Side-chain preferences of a minibinder against a DUF6950 domain-containing protein

A lysine projects from a strand of the target, a DUF6950 domain-containing protein from Pseudomonadota, offering a binder both a charged tip and a long hydrocarbon stem. The site around it combines nonpolar residues with a charged helical face and a loop arginine. All structures and binding outcomes described here are computational predictions, not experimental measurements.

The target sequence is: MELERRRVATEKTLTRYRGKAFDWKTGVTCVHLARVHLKNMGHKPQTMPRVRSALAAKRALKDNGWDSVQAMLDTMLPRIAPAQMLLGDLAVLRGDSGLDAVFICAGPLKVFGWREDAPELVVLDIDLTEISAAWRV

The starting minibinder, of 93 residues, is: MTKEEKIEILRKAALQMEDVYELYFEKGQLKDAGKLLSKIASDVEDISDKAFLMLGSLASHIKLNYGNPDYEKVEKDMKDIVEFINKVIKKIQ

Folding the sequences together gives this model.
């Protein structure tokens, strides 16, 4: 029952964003992806101000008292070890952009989200060492 | 990807579910069964989001329950996956 509920919610999220490009102007961003997914999973995530750049996103986080996306997620969700992720959980992967990219677990060692070097939402096979942090949704 | 290519991938996926069954139920190789499910999920990920996540969900269930397997649920889920794959094949044809 719980994994079936998680699958249905995660399918809703994946279907909504498959084929879509990351775009600050239309709000198709990793924060939006995470927020929609939390709603699909039955959470009521805190409202976030709309931002139009990575720099503006960093500033918005700092204005709310968070040094990072990870710090923000820590206030909302229980942190878990990467090896404990279930379908529908959130992960942050290591990246060079200055903002942590947020991905959604689609099964063992599989996540989806936007990667800096890809034009559209991608499904990735990952190594546990690529995961900077993970949260139970 | 052509209709024919999608059908061929889906038919292979359904056939490979027999190998998943063998690994899990006959050989008791639960981790290998989960790994094969994840590979099949990769094969179908661009064809059906539902099939992709059904496979991922079963792989997740197996991993979560290595120490206390639920054989009835796993068998049912495998049958549901094959049934759904066959529905997608019919829909594409």
């Amino acid at each position: 029952m719980e994994l079936e509920r998680r699958r249905v919610a995660t399918e809703k999220t994946l279907t909504r964003y498959r084929g879509k490009a990351f775009d600050w102007k239309t709000g198709v961003t990793c924060v939006h992806l995470a927020r929609v997914h939390l709603k699909n999973m039955g959470h009521k995530p805190q409202t976030m101000p709309r931002v139009r750049s990575a720099l503006a996103a960093k500033r918005a986080l700092k204005d709310n008292g968070w040094d990072s996306v990870q710090a923000m997620l820590d206030t909302m969700l229980p942190r878990i070890a990467p090896a404990q992720m279930l379908l529908g959980d959130l992960a942050v992967l290591r990246g060079d952009s200055g903002l942590d990219a947020v991905f959604i677990c689609a099964g063992p060692l599989k996540v989806f989200g936007w990667r800096e070097d890809a034009p559209e939402l991608v499904v990735l096979d990952i190594d546990l060492t690529e995961i900077s942090a993970a949260w139970r949704v | 990807m052509t209709k024919e290519e999608k059908i061929e991938i889906l038919r292979k996926a359904a056939l490979q579910m027999e190998d998943v069954y063998e690994l899990y139920f006959e050989k008791g190789q639960l981790k290998d069964a989960g790994k094969l499910l994840s590979k099949i999920a990769s094969d179908v990920e661009d064809i059906s989001d539902k099939a992709f996540l059904m496979l991922g969900s079963l792989a997740s269930h197996i991993k979560l329950n290595y120490g206390n397997p639920d054989y009835e649920k796993v068998e049912k889920d495998m049958k549901d996956i094959v049934e759904f794959i066959n529905k997608v094949i019919k829909k594409i044809q």

In the starting model, Ser38 and Ser42 of binder helix 2 hydrogen-bond to that lysine, Lys110. Binder helix 3 lays Phe52 and Leu53 against target Leu14 and Ala106, while binder Asp46 and Asp49 form salt bridges with target Arg18. Each variant is made from, and compared with, the best design so far, called the reference.

(1) In the K50E variant, predicted recognition of the target is far poorer. Binder Lys50, on helix 3, rests against target Glu11, whereas the glutamate variant cannot be placed reliably on the target. Repulsion between neighbouring carboxylates is a plausible cause, and the mutation is dropped.

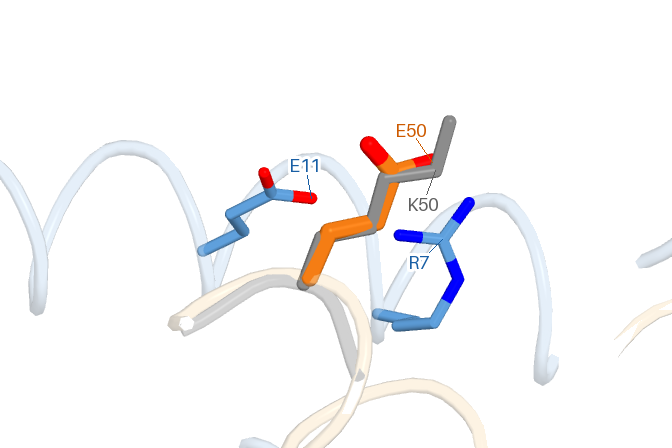
K50E laid onto the reference pose, with the old side chain gray, the new one orange, and target Arg7 and Glu11 blue. Each close-up shows one of several predicted models, with close polar atoms joined by dashes; the text counts only contacts that most of the models share.

(2) For the A59V and L64V variant, the computed verdict is an impaired binder. On helix 3, Val59 keeps alanine's contact with target Pro108, but Val64 scarcely reaches target Leu86, against which the longer leucine sits. The backbone hydrogen bond between binder Ser38 and target Lys110 also disappears. Lost nonpolar contact may contribute, although the mutations are not separated, and neither is kept.

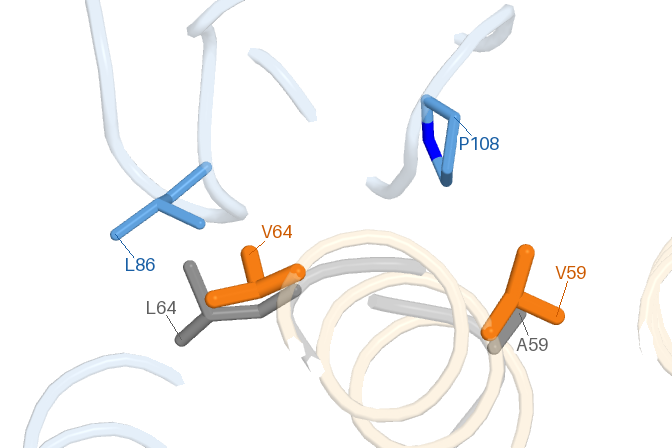
A59V and L64V with target Leu86 and Pro108.

(3) The S38W and A59R changes seem to hurt predicted binding. On helix 2, Trp38 trades serine's backbone hydrogen bond to target Lys110 for contact with Gly107, Pro108 and Lys110, and a hydrogen bond to the Pro108 backbone. Binder Glu45 gains a salt bridge to Lys110, but Arg59 gives up alanine's contact with Pro108 and finds no stable partner. The added contacts apparently fail to repay what is lost, and the reference stands.

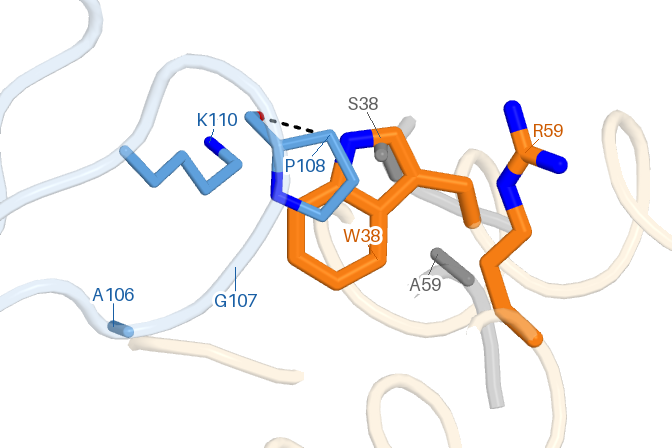
S38W and A59R with target Ala106, Gly107, Pro108 and Lys110.

(4) On a first reading, M54D with S57D seems to hurt modelled binding severely. Binder Met54 and Ser57, both on helix 3, lie against target Arg7, so aspartates might appear complementary, yet no dependable complex emerges. Aspartate is short, costly to strip of water and poorly suited to helices, which may outweigh any attraction. Both mutations are discarded.

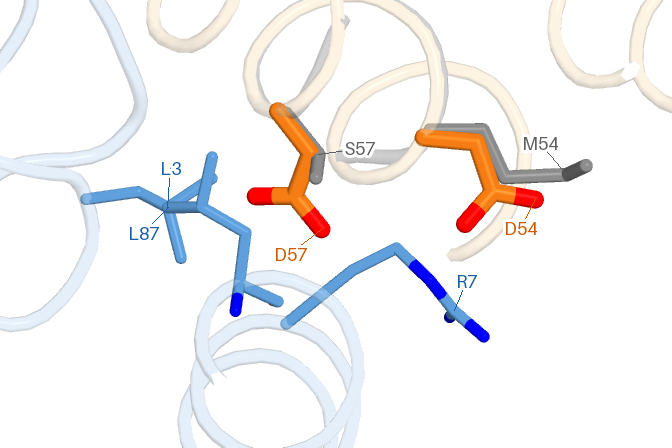
M54D and S57D laid onto the reference pose, with target Leu3, Arg7 and Leu87.

(5) In the D49K and L53G variant, predicted recognition is much poorer. In the reference, Asp49 of helix 3 pairs with target Arg18 and hydrogen-bonds to Thr15, while binder Leu53 nestles among target Arg7, Thr10, Glu11, Leu14 and Ala106. Lysine reverses the charge facing the arginine, and glycine removes the nonpolar side chain altogether. Either could explain why this rejected variant has no well-defined placement.

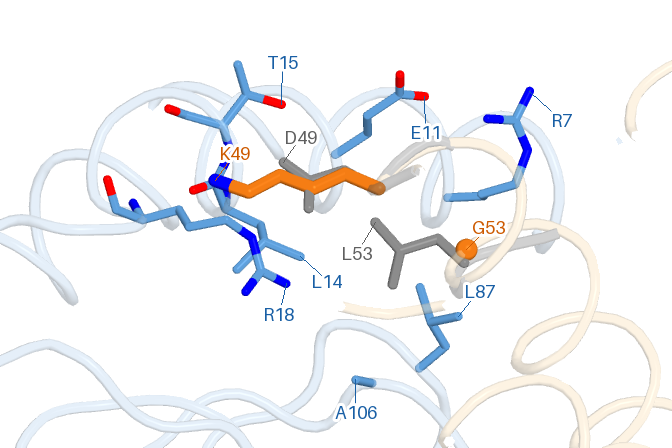
D49K and L53G laid onto the reference pose, with target Leu14, Thr15, Arg18 and Ala106.

(6) For L53D, the computed verdict is a greatly impaired binder. This mutation isolates position 53 and is enough to leave the binding geometry unresolved. It probably forces a carboxylate into the space beside target Leu14 and Ala106, where leucine supplies hydrocarbon. Leu53 stays.

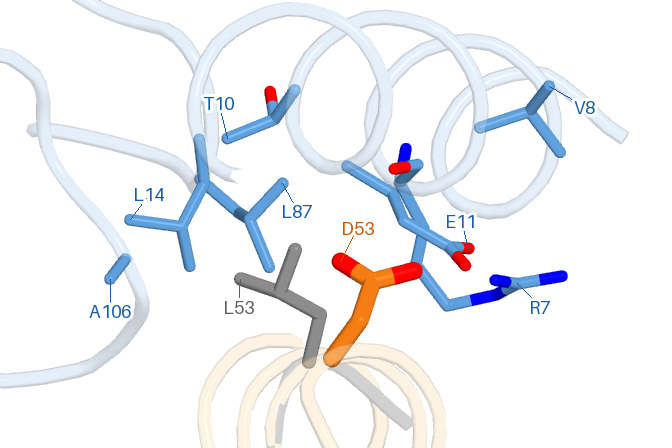
L53D laid onto the reference pose, with target Arg7, Thr10, Glu11, Leu14 and Ala106.

(7) The E45R and F52Y changes seem to hurt predicted binding badly. Glu45, in a binder loop, touches target Val123 and makes a backbone hydrogen bond with Arg18, while binder Phe52 sits among target Leu14, Ala106, Lys110 and Val123. The variant has no trustworthy docked arrangement and is dropped. The new arginine may be repelled by Arg18, or the tyrosine hydroxyl may fit poorly in these largely nonpolar surroundings.

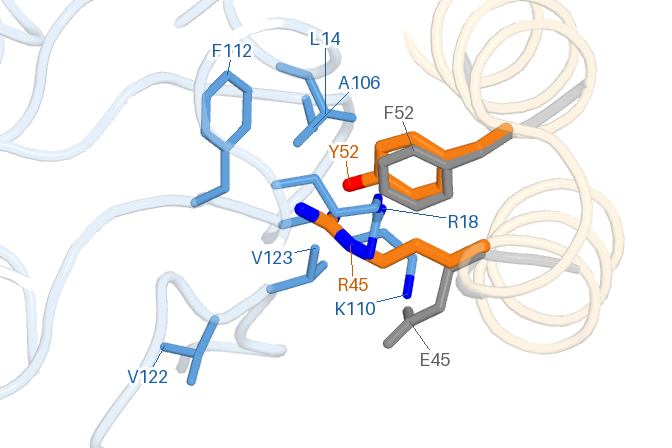
E45R and F52Y laid onto the reference pose, with target Leu14, Arg18, Lys110 and Val123.

(8) On a first reading, G56T seems to help modelled binding. Gly56 of helix 3 only grazes target Leu87 and the stretch from Ala106 to Pro108. Threonine hydrogen-bonds to the Ala106 backbone and leans against target Lys110, suggesting that a small polar side chain usefully fills a gap. Binder Ser60 also meets Pro108, although Ser38 loses its backbone bond to Lys110. This variant becomes the reference.

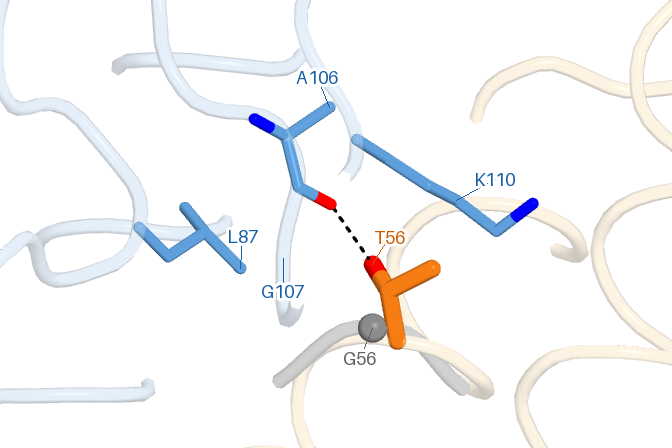
G56T with target Leu87, Ala106, Gly107 and Lys110.

(9) In the E45P and H61M variant, predicted recognition is better. Pro45 preserves the loop's contacts with target Arg18 and Val123, and Met61 on helix 3, like histidine, merely brushes target Leu3. Elsewhere in the binder, Ser38 recovers its backbone bond to target Lys110, Ser42 gains a hydrogen bond to target Asp125, and Ser60 leaves target Pro108. Proline may stiffen the loop in a useful shape, but its share cannot be separated from that of methionine. Both are carried forward.

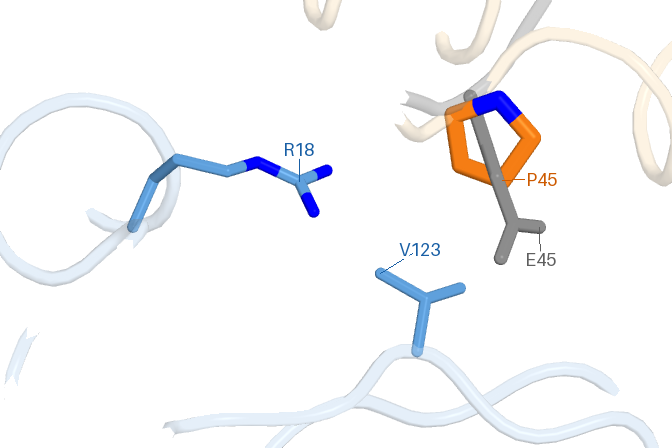
E45P with target Arg18 and Val123.

(10) For M61F, the computed verdict is a roughly equivalent binder. Phenylalanine settles against target Leu3, which methionine hardly reaches. Extra contact at this spot appears to be worth little, and the reference retains Met61.

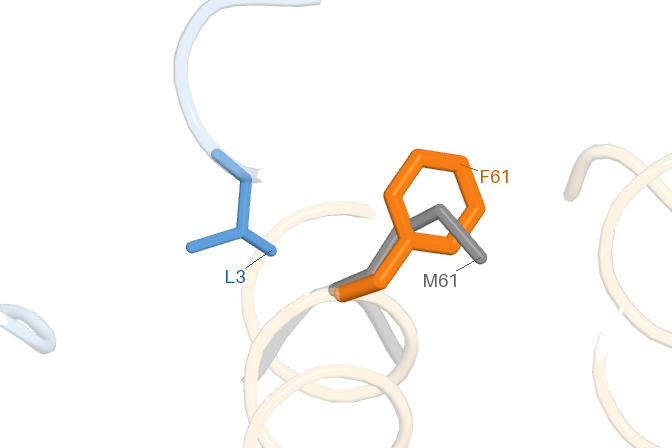
M61F with target Leu3.

(11) The P45N and L53Q changes seem to hurt predicted binding greatly. Asparagine removes the proline ring beside target Val123, and glutamine puts a polar amide where leucine meets target Thr10, Glu11, Leu14 and Ala106. No reliable complex results, and neither mutation is kept. The outcome agrees with a need for a nonpolar residue at binder position 53, though a looser loop could also contribute.

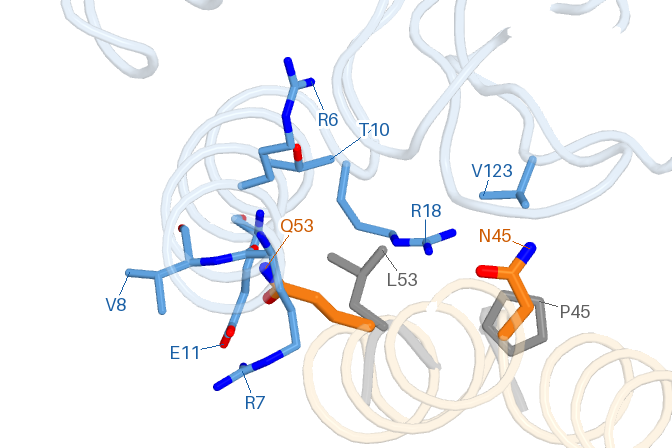
P45N and L53Q laid onto the reference pose, with target Thr10, Glu11, Arg18 and Val123.

(12) On a first reading, K50E with T56A seems to hurt modelled binding sharply. Glutamate again replaces the lysine facing target Glu11, and alanine lacks the hydroxyl with which Thr56 can bond to the target Ala106 backbone. The binder's placement becomes uncertain, and the reference is unchanged. Because K50E alone is so damaging in the starting design, the cost of T56A cannot be judged.

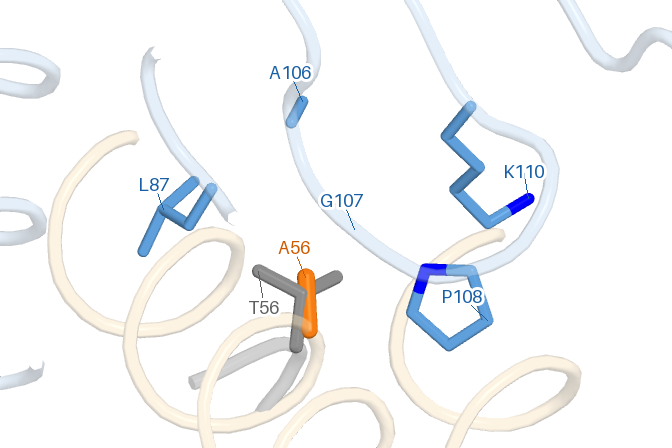
T56A with target Leu87, Ala106, Gly107, Pro108 and Lys110.

(13) In the L53Y variant, predicted recognition is far poorer. Tyrosine offers ample nonpolar surface, yet leucine's contacts with the target helix and Ala106 give way to an ill-defined complex. The rigid, hydroxyl-bearing ring is probably too bulky or too polar for this space, so shape may matter alongside hydrophobicity. Leucine is again retained.

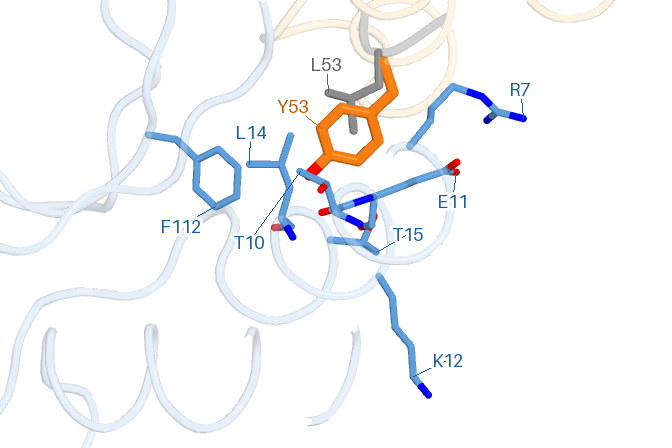
L53Y laid onto the reference pose, with target Thr10, Glu11, Leu14 and Phe112.

(14) For S57L with S60Y, the computed verdict is a severely impaired binder. On helix 3, Leu57 keeps serine's contact with target Arg7 and adds Leu3. Tyr60 exchanges Leu3 for target Met85, Leu86, Leu87, Cys105, Gly107 and Pro108, hydrogen-bonding to the backbones of Met85 and Gly107. Binder Thr56 and Leu64 also gain contacts, while Met54 loses target Arg7. This richer interface does not explain so large a decline, and the variant is set aside.

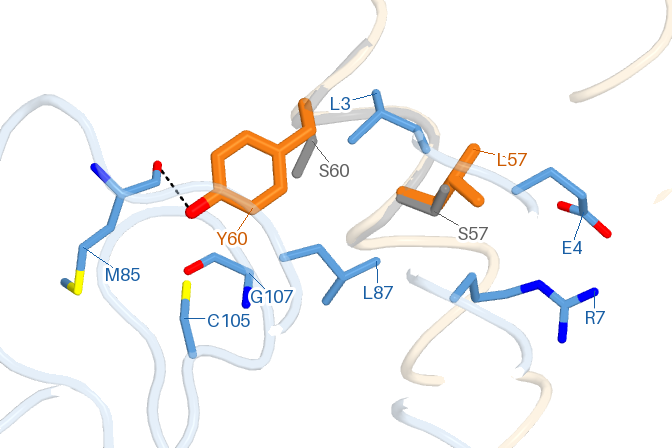
S57L and S60Y with target Leu3, Arg7, Met85, Leu87 and Gly107.

(15) The M54R and A59Q changes seem to help predicted binding. Arg54 lies against target Arg7, as methionine does, despite the closeness of like charges, and Gln59 maintains the contact with target Pro108. Binder Ser38 gains a further hydrogen bond to target Lys110 as Ser42 loses its own, binder Lys63 meets Pro108, and binder Asp49 now touches target Thr15 without hydrogen-bonding to it. Arginine's long stem may stand in for methionine, but the contacts give no clear cause for the gain. Both mutations enter the reference.

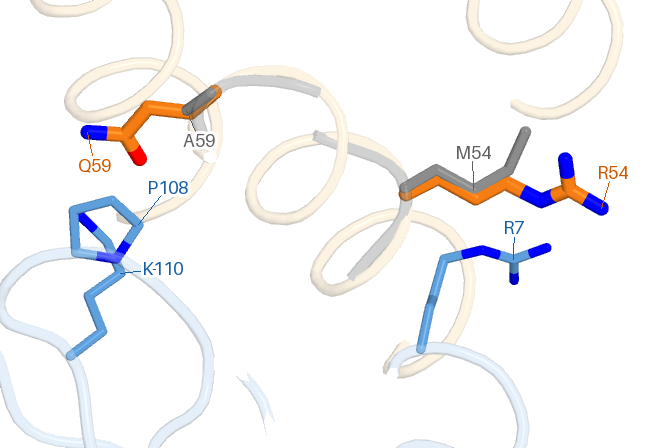
M54R and A59Q with target Arg7, Pro108 and Lys110.

(16) On a first reading, S38V with D49N seems to hurt modelled binding severely. Val38 touches target Pro108 but forfeits serine's hydrogen bonds to Lys110. Asn49 stays against target Leu14 and hydrogen-bonds to Thr15 and Arg18, but a neutral amide cannot preserve the salt bridge. Binder Ser42 switches from target Asp125 to Lys110, and binder Thr56 and Lys63 lose packing contacts. Loss of the charge pair is a plausible cause, though not an isolated one, and neither mutation is kept.

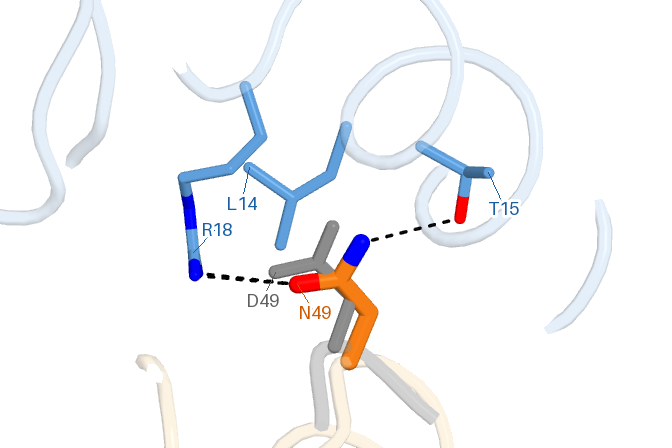
D49N with target Leu14, Thr15 and Arg18.

(17) In the S42P and Q59E variant, predicted recognition is poorer. Pro42 rests against target Lys110 in place of serine's hydrogen bond to Asp125. Glu59 keeps the contact with target Pro108 and forms a salt bridge to Lys110, while binder Lys73 pairs with target Glu4. However, binder Ser38 loses its bonds to Lys110, and binder Asp46 its bridge to target Arg18. Proline may distort helix 2 and the following loop, or glutamate may draw the lysine away. The reference stands.

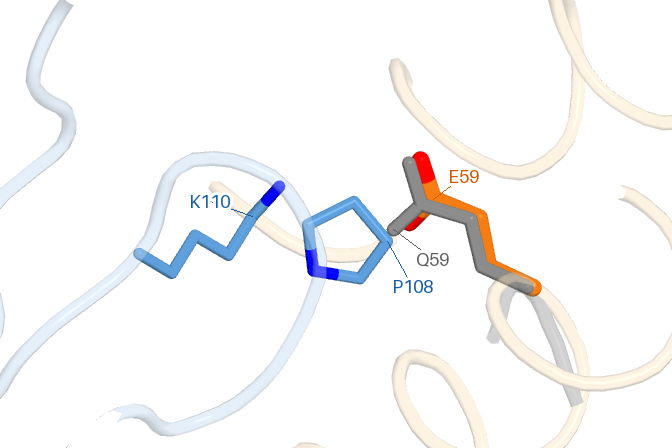
Q59E with target Pro108 and Lys110.

(18) For A41E with F52Y, the computed verdict is a greatly impaired binder. Glu41 on helix 2 forms a salt bridge with target Lys110, which alanine only skims. Tyr52 retains target Leu14 and Val123 but loses phenylalanine's contacts with Ala106 and Lys110. Both variants containing F52Y fare very poorly, which casts suspicion on the hydroxyl, although it is never tested alone. Neither mutation is adopted.

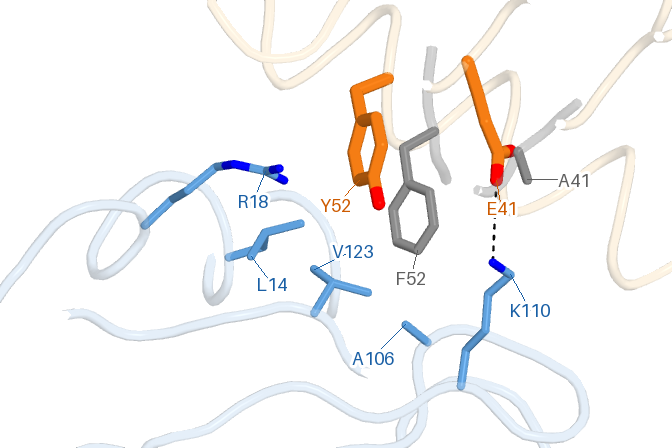
A41E and F52Y with target Leu14, Arg18, Ala106, Lys110 and Val123.

The best design overall is variant 15, which carries E45P, M54R, G56T, A59Q and H61M. It is predicted to bind far better than the starting design, and its interface is modelled with confidence.

Its sequence is: MTKEEKIEILRKAALQMEDVYELYFEKGQLKDAGKLLSKIASDVPDISDKAFLRLTSLQSMIKLNYGNPDYEKVEKDMKDIVEFINKVIKKIQ

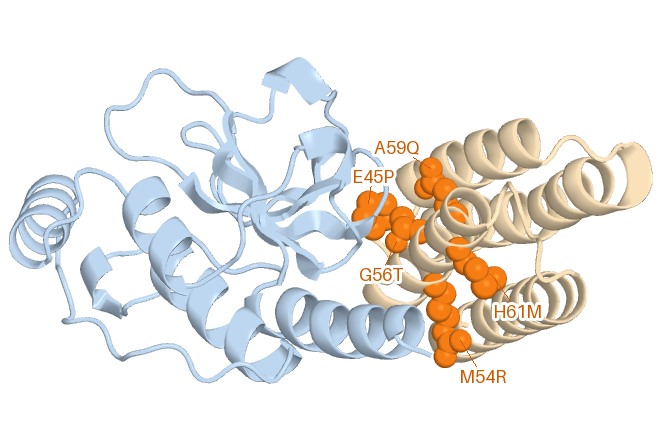
The whole final complex, with the target pale blue, the binder pale orange, and side chains that differ from the start as orange spheres.

Against this target, the predictions favor an interface carried by binder helix 3. At its centre, Leu53 and Phe52 cover target Leu14 and Ala106, and the small polar Thr56, the only mutation shown to help on its own, bonds to the Ala106 backbone. Complementary charges flank this core, with binder Asp46 and Asp49 facing target Arg18 and binder Lys50 facing target Glu11. On helix 2, Ser38 and Ser42 supply hydrogen bonds to target Lys110 and Asp125, while further along helix 3, Leu64 is long enough to reach target Leu86. Binder Pro45 with Met61, and Arg54 with Gln59, are favored as pairs.

The predictions most clearly disfavor an acidic or bulky aromatic replacement for Leu53, as with aspartate and tyrosine, and glutamate at position 50. Evidence from paired mutations also argues against tyrosine at 52, loss of the negative charge at 49, aspartates at 54 and 57, large side chains at 57 and 60, and proline at 42. Added contacts and salt bridges are an unreliable guide by themselves, since several variants gain them while their predicted binding declines.